Editing a minibinder against a Carbonactinospora thermoautotrophica protein

The target is a resolvase/invertase-type recombinase catalytic domain-containing protein from Carbonactinospora thermoautotrophica.

Target sequence: MIPAIALAGRPTVGRGLDDTLVLPTHPLAVVGYLRSLHWSEQQWQTWERRLRGAAFELGLNLTEIIASRDVSSLTDGCPRINQILDIIRLGQAHGVLTLADYSFAWDREIVRRTVARIRQAGGFVEYVYGRAPLLL

Starting minibinder: MTKEERDKEIVKKAMDKQRAEFKALLESDSKKNEYDEIFAEDILSAVQKAYKLKDLKEAREFLLNN

Predicted complex (target, then binder):
Amino acid sequence: MIPAIALAGRPTVGRGLDDTLVLPTHPLAVVGYLRSLHWSEQQWQTWERRLRGAAFELGLNLTEIIASRDVSSLTDGCPRINQILDIIRLGQAHGVLTLADYSFAWDREIVRRTVARIRQAGGFVEYVYGRAPLLL
Amino acid sequence: MTKEERDKEIVKKAMDKQRAEFKALLESDSKKNEYDEIFAEDILSAVQKAYKLKDLKEAREFLLNN
Repeated sequence: MIPAIALAGRPTVGRGLDDTLVLPTHPLAVVGYLRSLHWSEQQWQTWERRLRGAAFELGLNLTEIIASRDVSSLTDGCPRINQILDIIRLGQAHGVLTLADYSFAWDREIVRRTVARIRQAGGFVEYVYGRAPLLL
Repeated sequence: MTKEERDKEIVKKAMDKQRAEFKALLESDSKKNEYDEIFAEDILSAVQKAYKLKDLKEAREFLLNN
């Protein structure tokens, strides 16, 4: 996984948390995710700017923002989540940046499954307002 | 079934499954950041729209009392 970079003590002349040899020289790519059933256009712009600012502060390359705007976002088969998974599986992004874990869904089981699917696809998940499990 | 009726059923199912957690969010001072307030408004607005309630206060009372 990309977040576990620099852990190894060899391969190229690299060492565990050594920052000279195994770290990528470019920012990791992320897809942004926003979800709301009620936001005005101004609120969408505000939260998009917040997400872009957070990506900048974290040193991440935010390649695009995917938005869920309707009730399909409350279901297990959300098309926008499937789109994100495809982006990660194709290697076009290394992870997902979103505001909080409940940005994925209201249902905690759907949130857990969504995060697990992202990680199984090889991606990391980063939160603006939560713990950041994977950015290493 | 109309799209409106389908949307209401999706909201109802999601709300019913998470009702205790939503009640805790709405009743507590446990909101820890600005997005928690936005999330609470998202829930209330969806309930308001789905059940055609007058305002967010009514949606809050509906969720807390049902």

Every structure and every effect on binding described here is a computer prediction, not a measurement.

Step 1. Q18N + D42E edits both interface helices of the starting design, our first incumbent. In helix 1, Q18 packs against target W106 and D107. In helix 2, D42 forms a salt bridge with target R35 and hydrogen bonds with S36, H38 and the L37 backbone. The modelled interface improves, and the variant becomes the incumbent. N18 touches only target D107. E42 keeps the R35 and backbone interactions, packs against target L37 and H38, and hydrogen bonds to W106. Glutamate's extra reach may help, but the two edits share the credit.

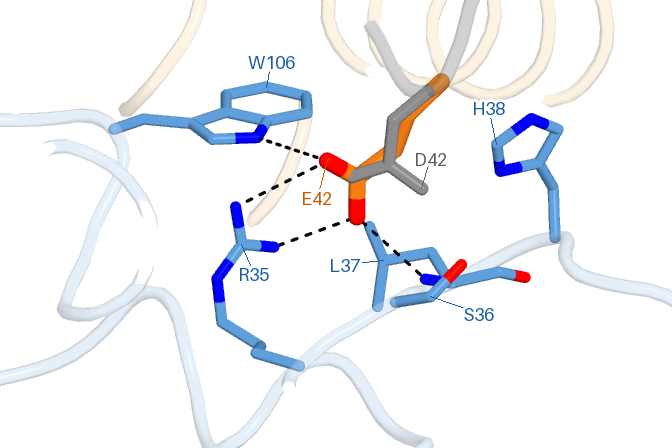
D42E beside target R35, S36, L37, H38 and W106, with the old side chain gray, the new one orange and target residues blue. Throughout, dashed lines are the polar contacts of just the one model drawn; the discussion ignores those that don't recur across predictions.

Step 2. V11Y puts a large aromatic ring in helix 1, where valine rests against target W106. The modelled interaction gets much weaker, so V11 stays. The variant has no reliable placement on the target, and its contacts cannot be read. Tyrosine is plausibly too bulky for this spot.

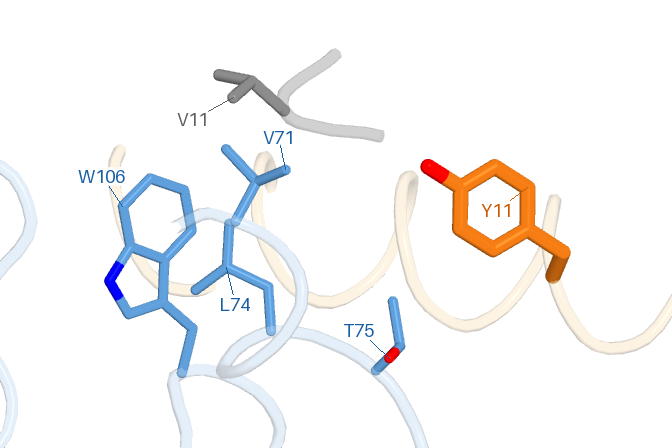
V11Y, overlaid on the incumbent's pose, near target V71, L74, T75 and W106.

Step 3. A14G + E42R removes the methyl group that meets target W106 and reverses the charge paired with target R35. This variant is expected to be a far weaker binder and is dropped. No dependable pose emerges. Arginine could repel target R35, while glycine gives up packing and tends to destabilize helices, so either edit could be responsible.

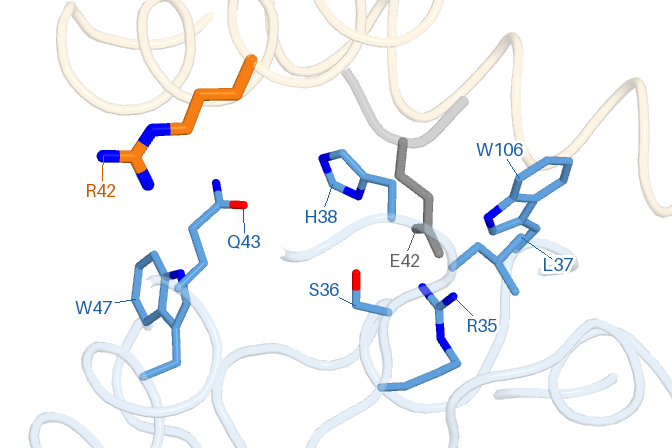
E42R, overlaid on the incumbent's pose, near target R35, S36, L37, H38 and W106.

Step 4. I38E places an acid in helix 2, where isoleucine lies against target W39 and W47. The modelled interaction gets stronger, and E38 is carried forward. It still packs against target W47 and now hydrogen bonds to W39 and Q43, while binder S45 regains a contact with target H38 lost in step 1. Tryptophan offers an NH donor as well as a nonpolar face, and glutamate probably benefits by using both features of this patch.

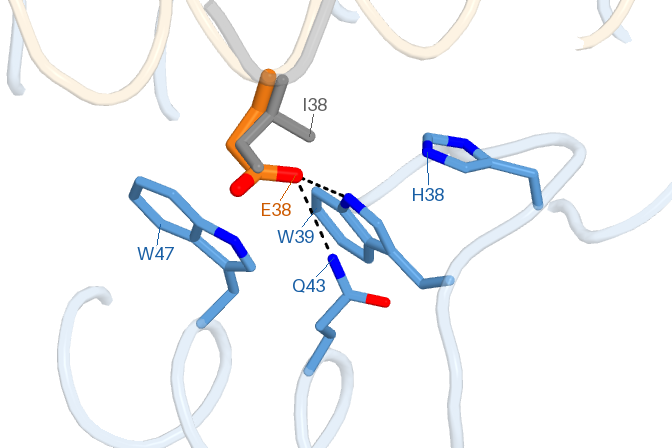
I38E among target H38, W39, Q43 and W47.

Step 5. F39L replaces the helix 2 ring that packs against target Y102 and W106. The modelled interface deteriorates sharply, and the incumbent keeps F39. The prediction no longer settles on a trustworthy binding mode. Leucine is also hydrophobic, so the loss suggests that these target aromatics need the size or flat shape of phenylalanine.

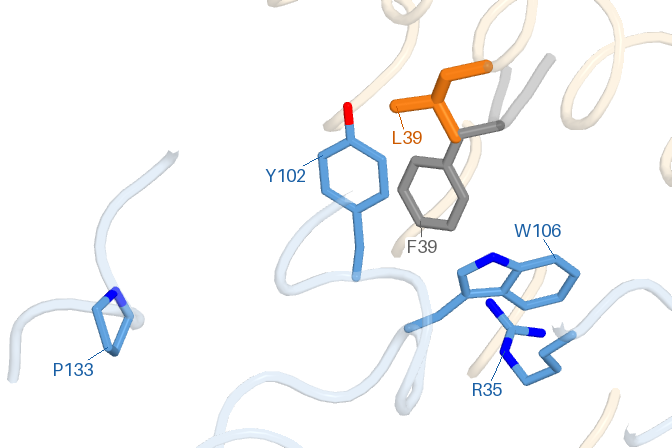
F39L near target R35, Y102, W106 and P133.

Step 6. A14G + Y35F trims the alanine beside target W106 and removes the hydroxyl from binder Y35. That tyrosine nestles among target W39, W47, L99, A100, Y102 and Y129 and hydrogen bonds to S103. A much weaker binder is predicted, and neither edit is kept. The complex cannot be modelled with confidence. Losing the hydroxyl may matter, but A14G also appears in step 3 and could account for both results.

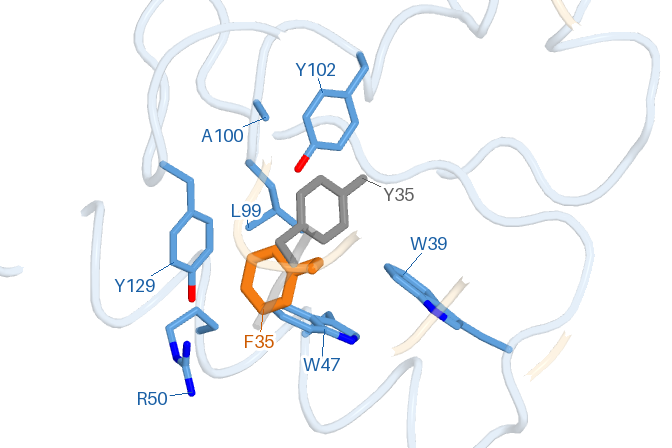
Y35F, overlaid on the incumbent's pose, among target W39, W47, L99, A100, Y102 and Y129.

Step 7. K49E reverses the charge of a helix 2 residue with no consistent target contact. The modelled interaction is essentially unchanged, so the incumbent stands. E49 only grazes target H38, and binder E42 loses its hydrogen bond to target W106. Position 49 seems too peripheral for its charge to matter much.

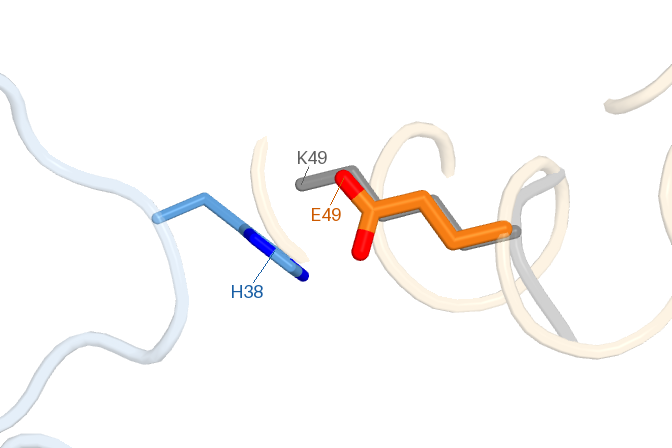
K49E near target H38.

Step 8. S45M lengthens a small helix 2 side chain that touches target H38. The modelled interface holds about level, and S45 is retained. Methionine meets the same histidine, and the backbone of binder A46 gains a hydrogen bond to it, while the bond from binder E42 to target W106 disappears. The longer chain finds no new partner, which may explain the lack of benefit.

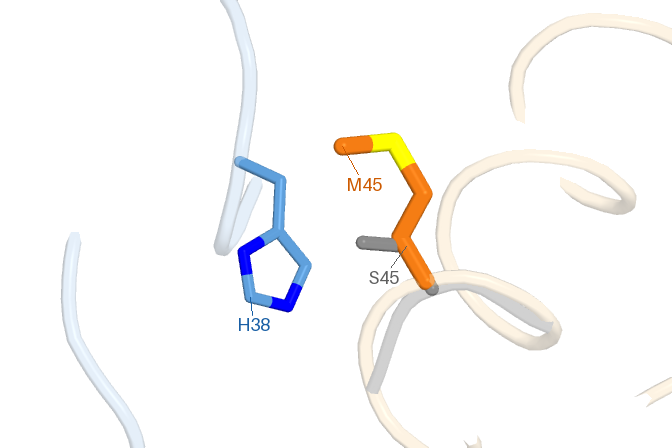
S45M beside target H38.

Step 9. I43V takes one carbon from a helix 2 residue packed against target W106. Predicted binding is about the same, and the edit is not adopted. Valine still reaches the tryptophan, so the extra carbon of isoleucine appears dispensable.

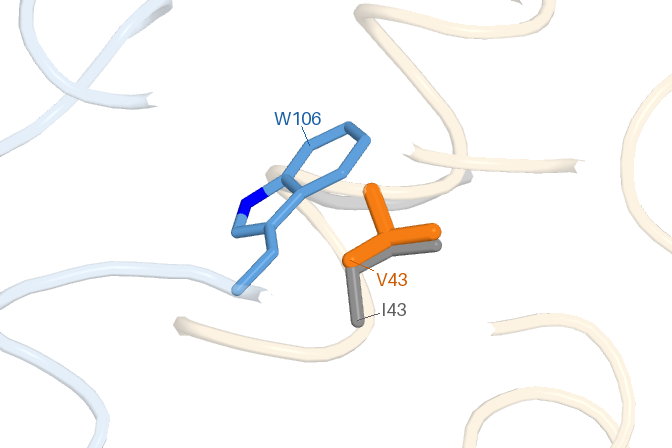
I43V beside target W106.

Step 10. N18Q restores the original glutamine where asparagine now touches target D107. The modelled interaction becomes far weaker, and N18 stays. No convincing pose is found, so contacts offer no explanation. The shorter amide is favored alongside binder E38 and E42, even though the starting design accommodates glutamine. A residue's value can apparently depend on the rest of the sequence.

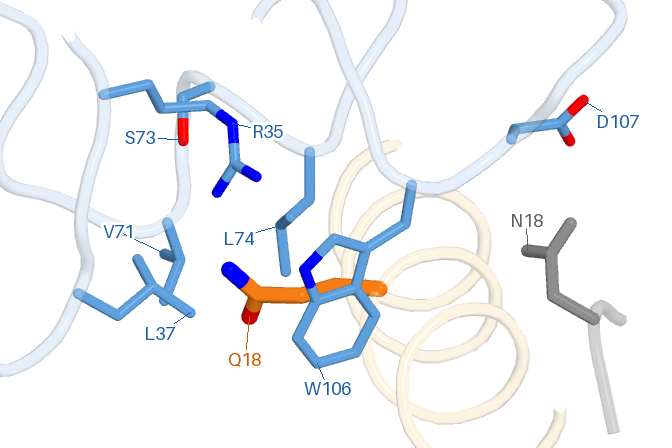
N18Q, overlaid on the incumbent's pose, near target L74, W106 and D107.

Step 11. F22V + E34D shortens two side chains. F22, in helix 1, leans on target W106. E34, at the start of helix 2, forms a salt bridge with target R50, packs against W47 and Y129, and hydrogen bonds to Y129. The modelled interface deteriorates greatly, and the pair is discarded. V22 has no lasting target contact, whereas D34 keeps both polar interactions and loses only the packing against target Y129. That casts suspicion on F22V, although neither edit is isolated.

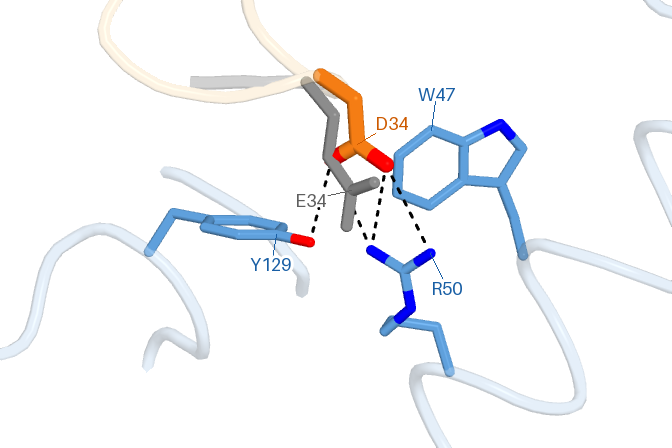
E34D with target W47, R50 and Y129.

Step 12. A14L enlarges the helix 1 alanine that contacts target W106. The variant is expected to be a stronger binder and takes over as the incumbent. L14 packs against both target L74 and W106, probably filling hydrophobic space that alanine leaves open. Its neighbors adjust too: binder V11 reaches target V71, K17 forms a salt bridge with target E109, and N18 trades packing for a hydrogen bond with target D107. Binder I10 loses touch with target L74.

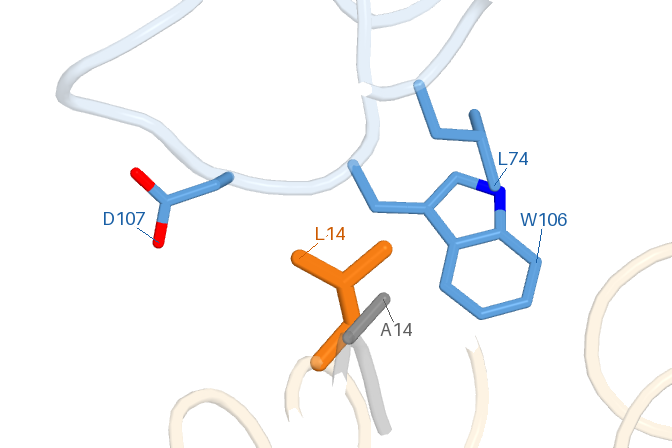
A14L beside target L74, W106 and D107.

Step 13. K3Y + E34F replaces two charged residues with aromatics. K3, in helix 1, pairs with target D70, while E34 engages target W47, R50 and Y129. The modelled interaction weakens greatly, leaving the incumbent in place. Y3 makes no stable contact, and F34 retains only the packing against target W47. The lost salt bridges are a likely cause, though the damage cannot be divided between the edits.

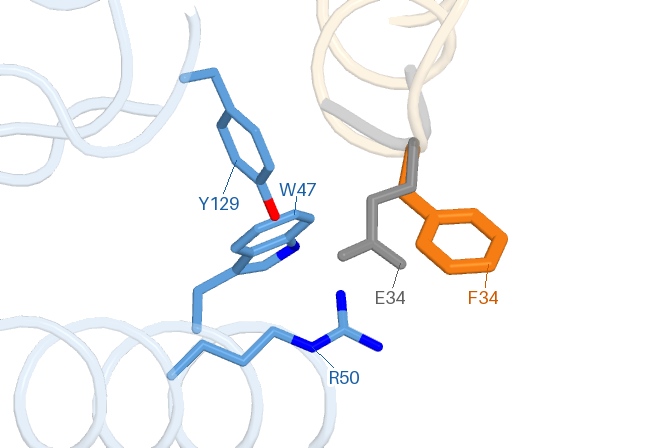
E34F with target W47, R50 and Y129.

Step 14. F22M exchanges the ring resting on target W106 for a flexible hydrophobic chain. Predicted binding falls steeply, so F22 remains. The variant cannot be placed on the target with any certainty. This single edit suggests that position 22 needs a broad, rigid ring, which also fits the result with valine in step 11.

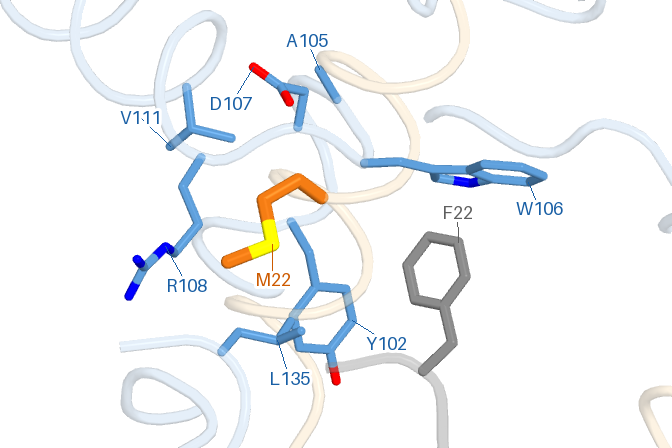
F22M, overlaid on the incumbent's pose, near target Y102, W106, R108 and L135.

Step 15. L44K introduces a charge at a helix 2 position that makes no regular contact with the target. The modelled interface is neither better nor worse, and the incumbent is unchanged. Lysine also stays clear of the target, which likely explains the tolerance. Binder K17 and L25 lose their contacts with target E109 and L134, respectively, at no evident cost.

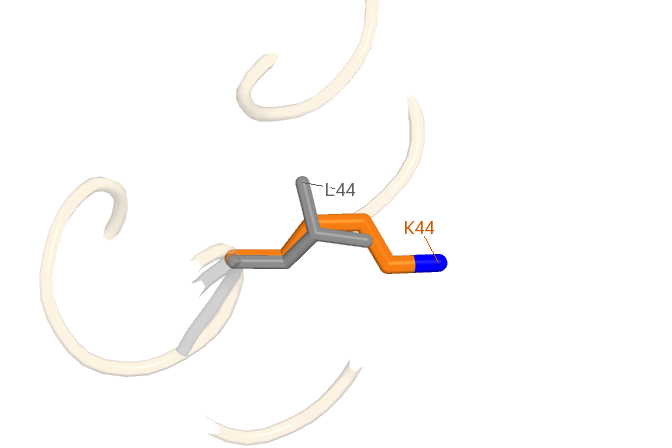
L44K, with no target residue close enough to be drawn.

Step 16. V11I adds one carbon to the valine that now touches target V71 and W106. The modelled interaction stays much as it was, and V11 is kept. Isoleucine contacts the same residues. Taken with step 2, this suggests room for a slightly larger aliphatic group but not for tyrosine.

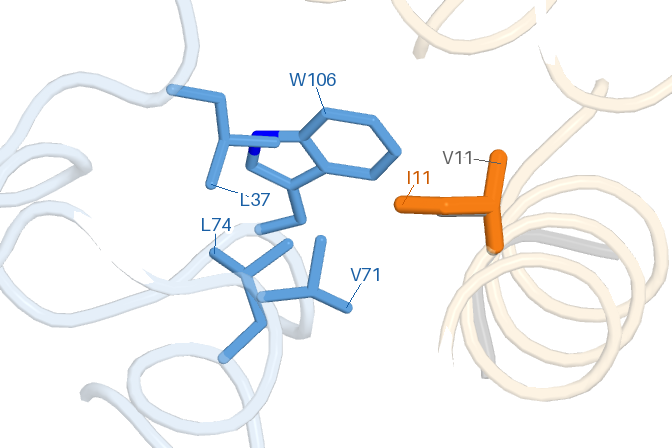
V11I near target L37, V71, L74 and W106.

Step 17. S45I puts a branched hydrophobic residue in place of the serine beside target H38. The variant is expected to bind about as well as the incumbent and is set aside. I45 simply packs against the same histidine. Since serine, methionine and isoleucine fare alike, this position probably contributes little.

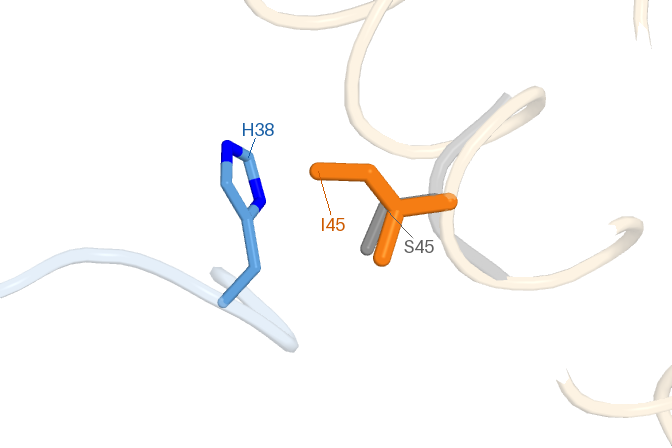
S45I beside target H38.

Step 18. E34M substitutes an uncharged chain of similar length for the glutamate that engages target W47, R50 and Y129. The modelled interface deteriorates, and E34 stays. Methionine preserves the packing against target W47 but loses the R50 salt bridge and all contact with Y129. With no second edit involved, the carboxylate's interactions are the likeliest explanation.

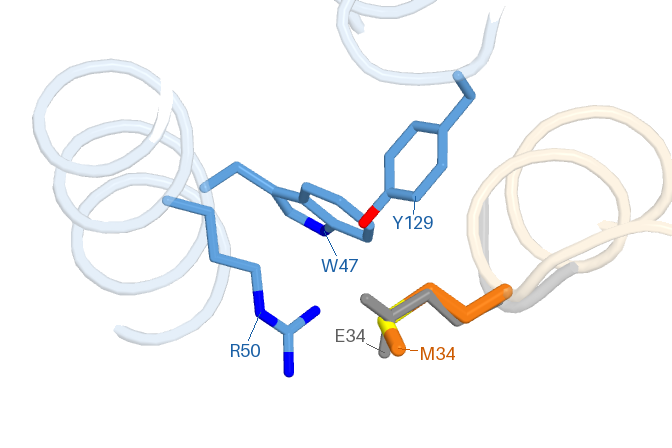
E34M with target W47, R50 and Y129.

Step 19. D7Y + E38F turns two acids into aromatics. D7, in helix 1, touches target V71 and lies near the like charge of D70. E38 hydrogen bonds to target W39 and packs against W47. The modelled interaction gets much weaker, and both edits are rejected. Y7 contacts target L37 and V71 and hydrogen bonds to H38, while binder V11 loses V71. F38 packs against target Q43 and W47 but gives up the W39 bond. That loss would fit step 4, although the bulk of Y7 may also be responsible.

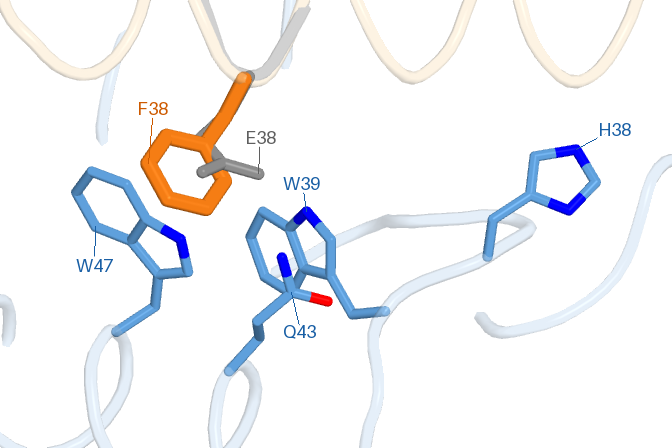
E38F among target H38, W39, Q43 and W47.

The best design is the incumbent from step 12, carrying A14L + Q18N + I38E + D42E. It has a confidently predicted interface and is expected to be a much stronger binder than the starting design.

Final minibinder: MTKEERDKEIVKKLMDKNRAEFKALLESDSKKNEYDEEFAEEILSAVQKAYKLKDLKEAREFLLNN

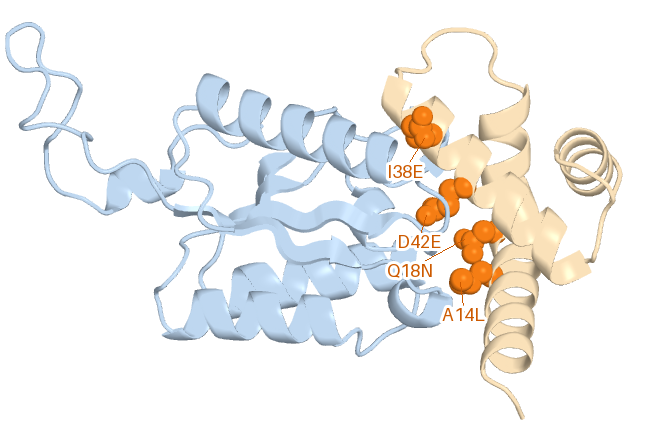
The final complex, with the target pale blue, the binder pale orange and side chains that differ from the start shown as orange spheres.

The predictions favor a binder that surrounds target W106 with well-fitted hydrophobic side chains. That means phenylalanine at binder positions 22 and 39, leucine at 14 to reach target L74 as well, and valine or isoleucine at 11 and 43. Binder Y35 fills the neighboring, largely aromatic patch and is worth retaining, although its hydroxyl is never tested alone.

Around this core, the predictions favor specific polar partners. Binder E34 pairs with target R50 and Y129, E38 hydrogen bonds to target W39, and N18 meets target D107. Binder E42 suits target R35 and the L37 backbone, though its benefit is not isolated. Binder positions 44, 45 and 49 tolerate the edits tried without a predicted gain.

The edits to avoid are tyrosine at binder position 11, glutamine at 18 in this background, nonaromatic replacements at 22 or 39, and removal of the acid at 34. Glycine at 14, arginine at 42 and aromatics at 3, 7 or 38 are also suspect, but the evidence against them comes only from paired edits.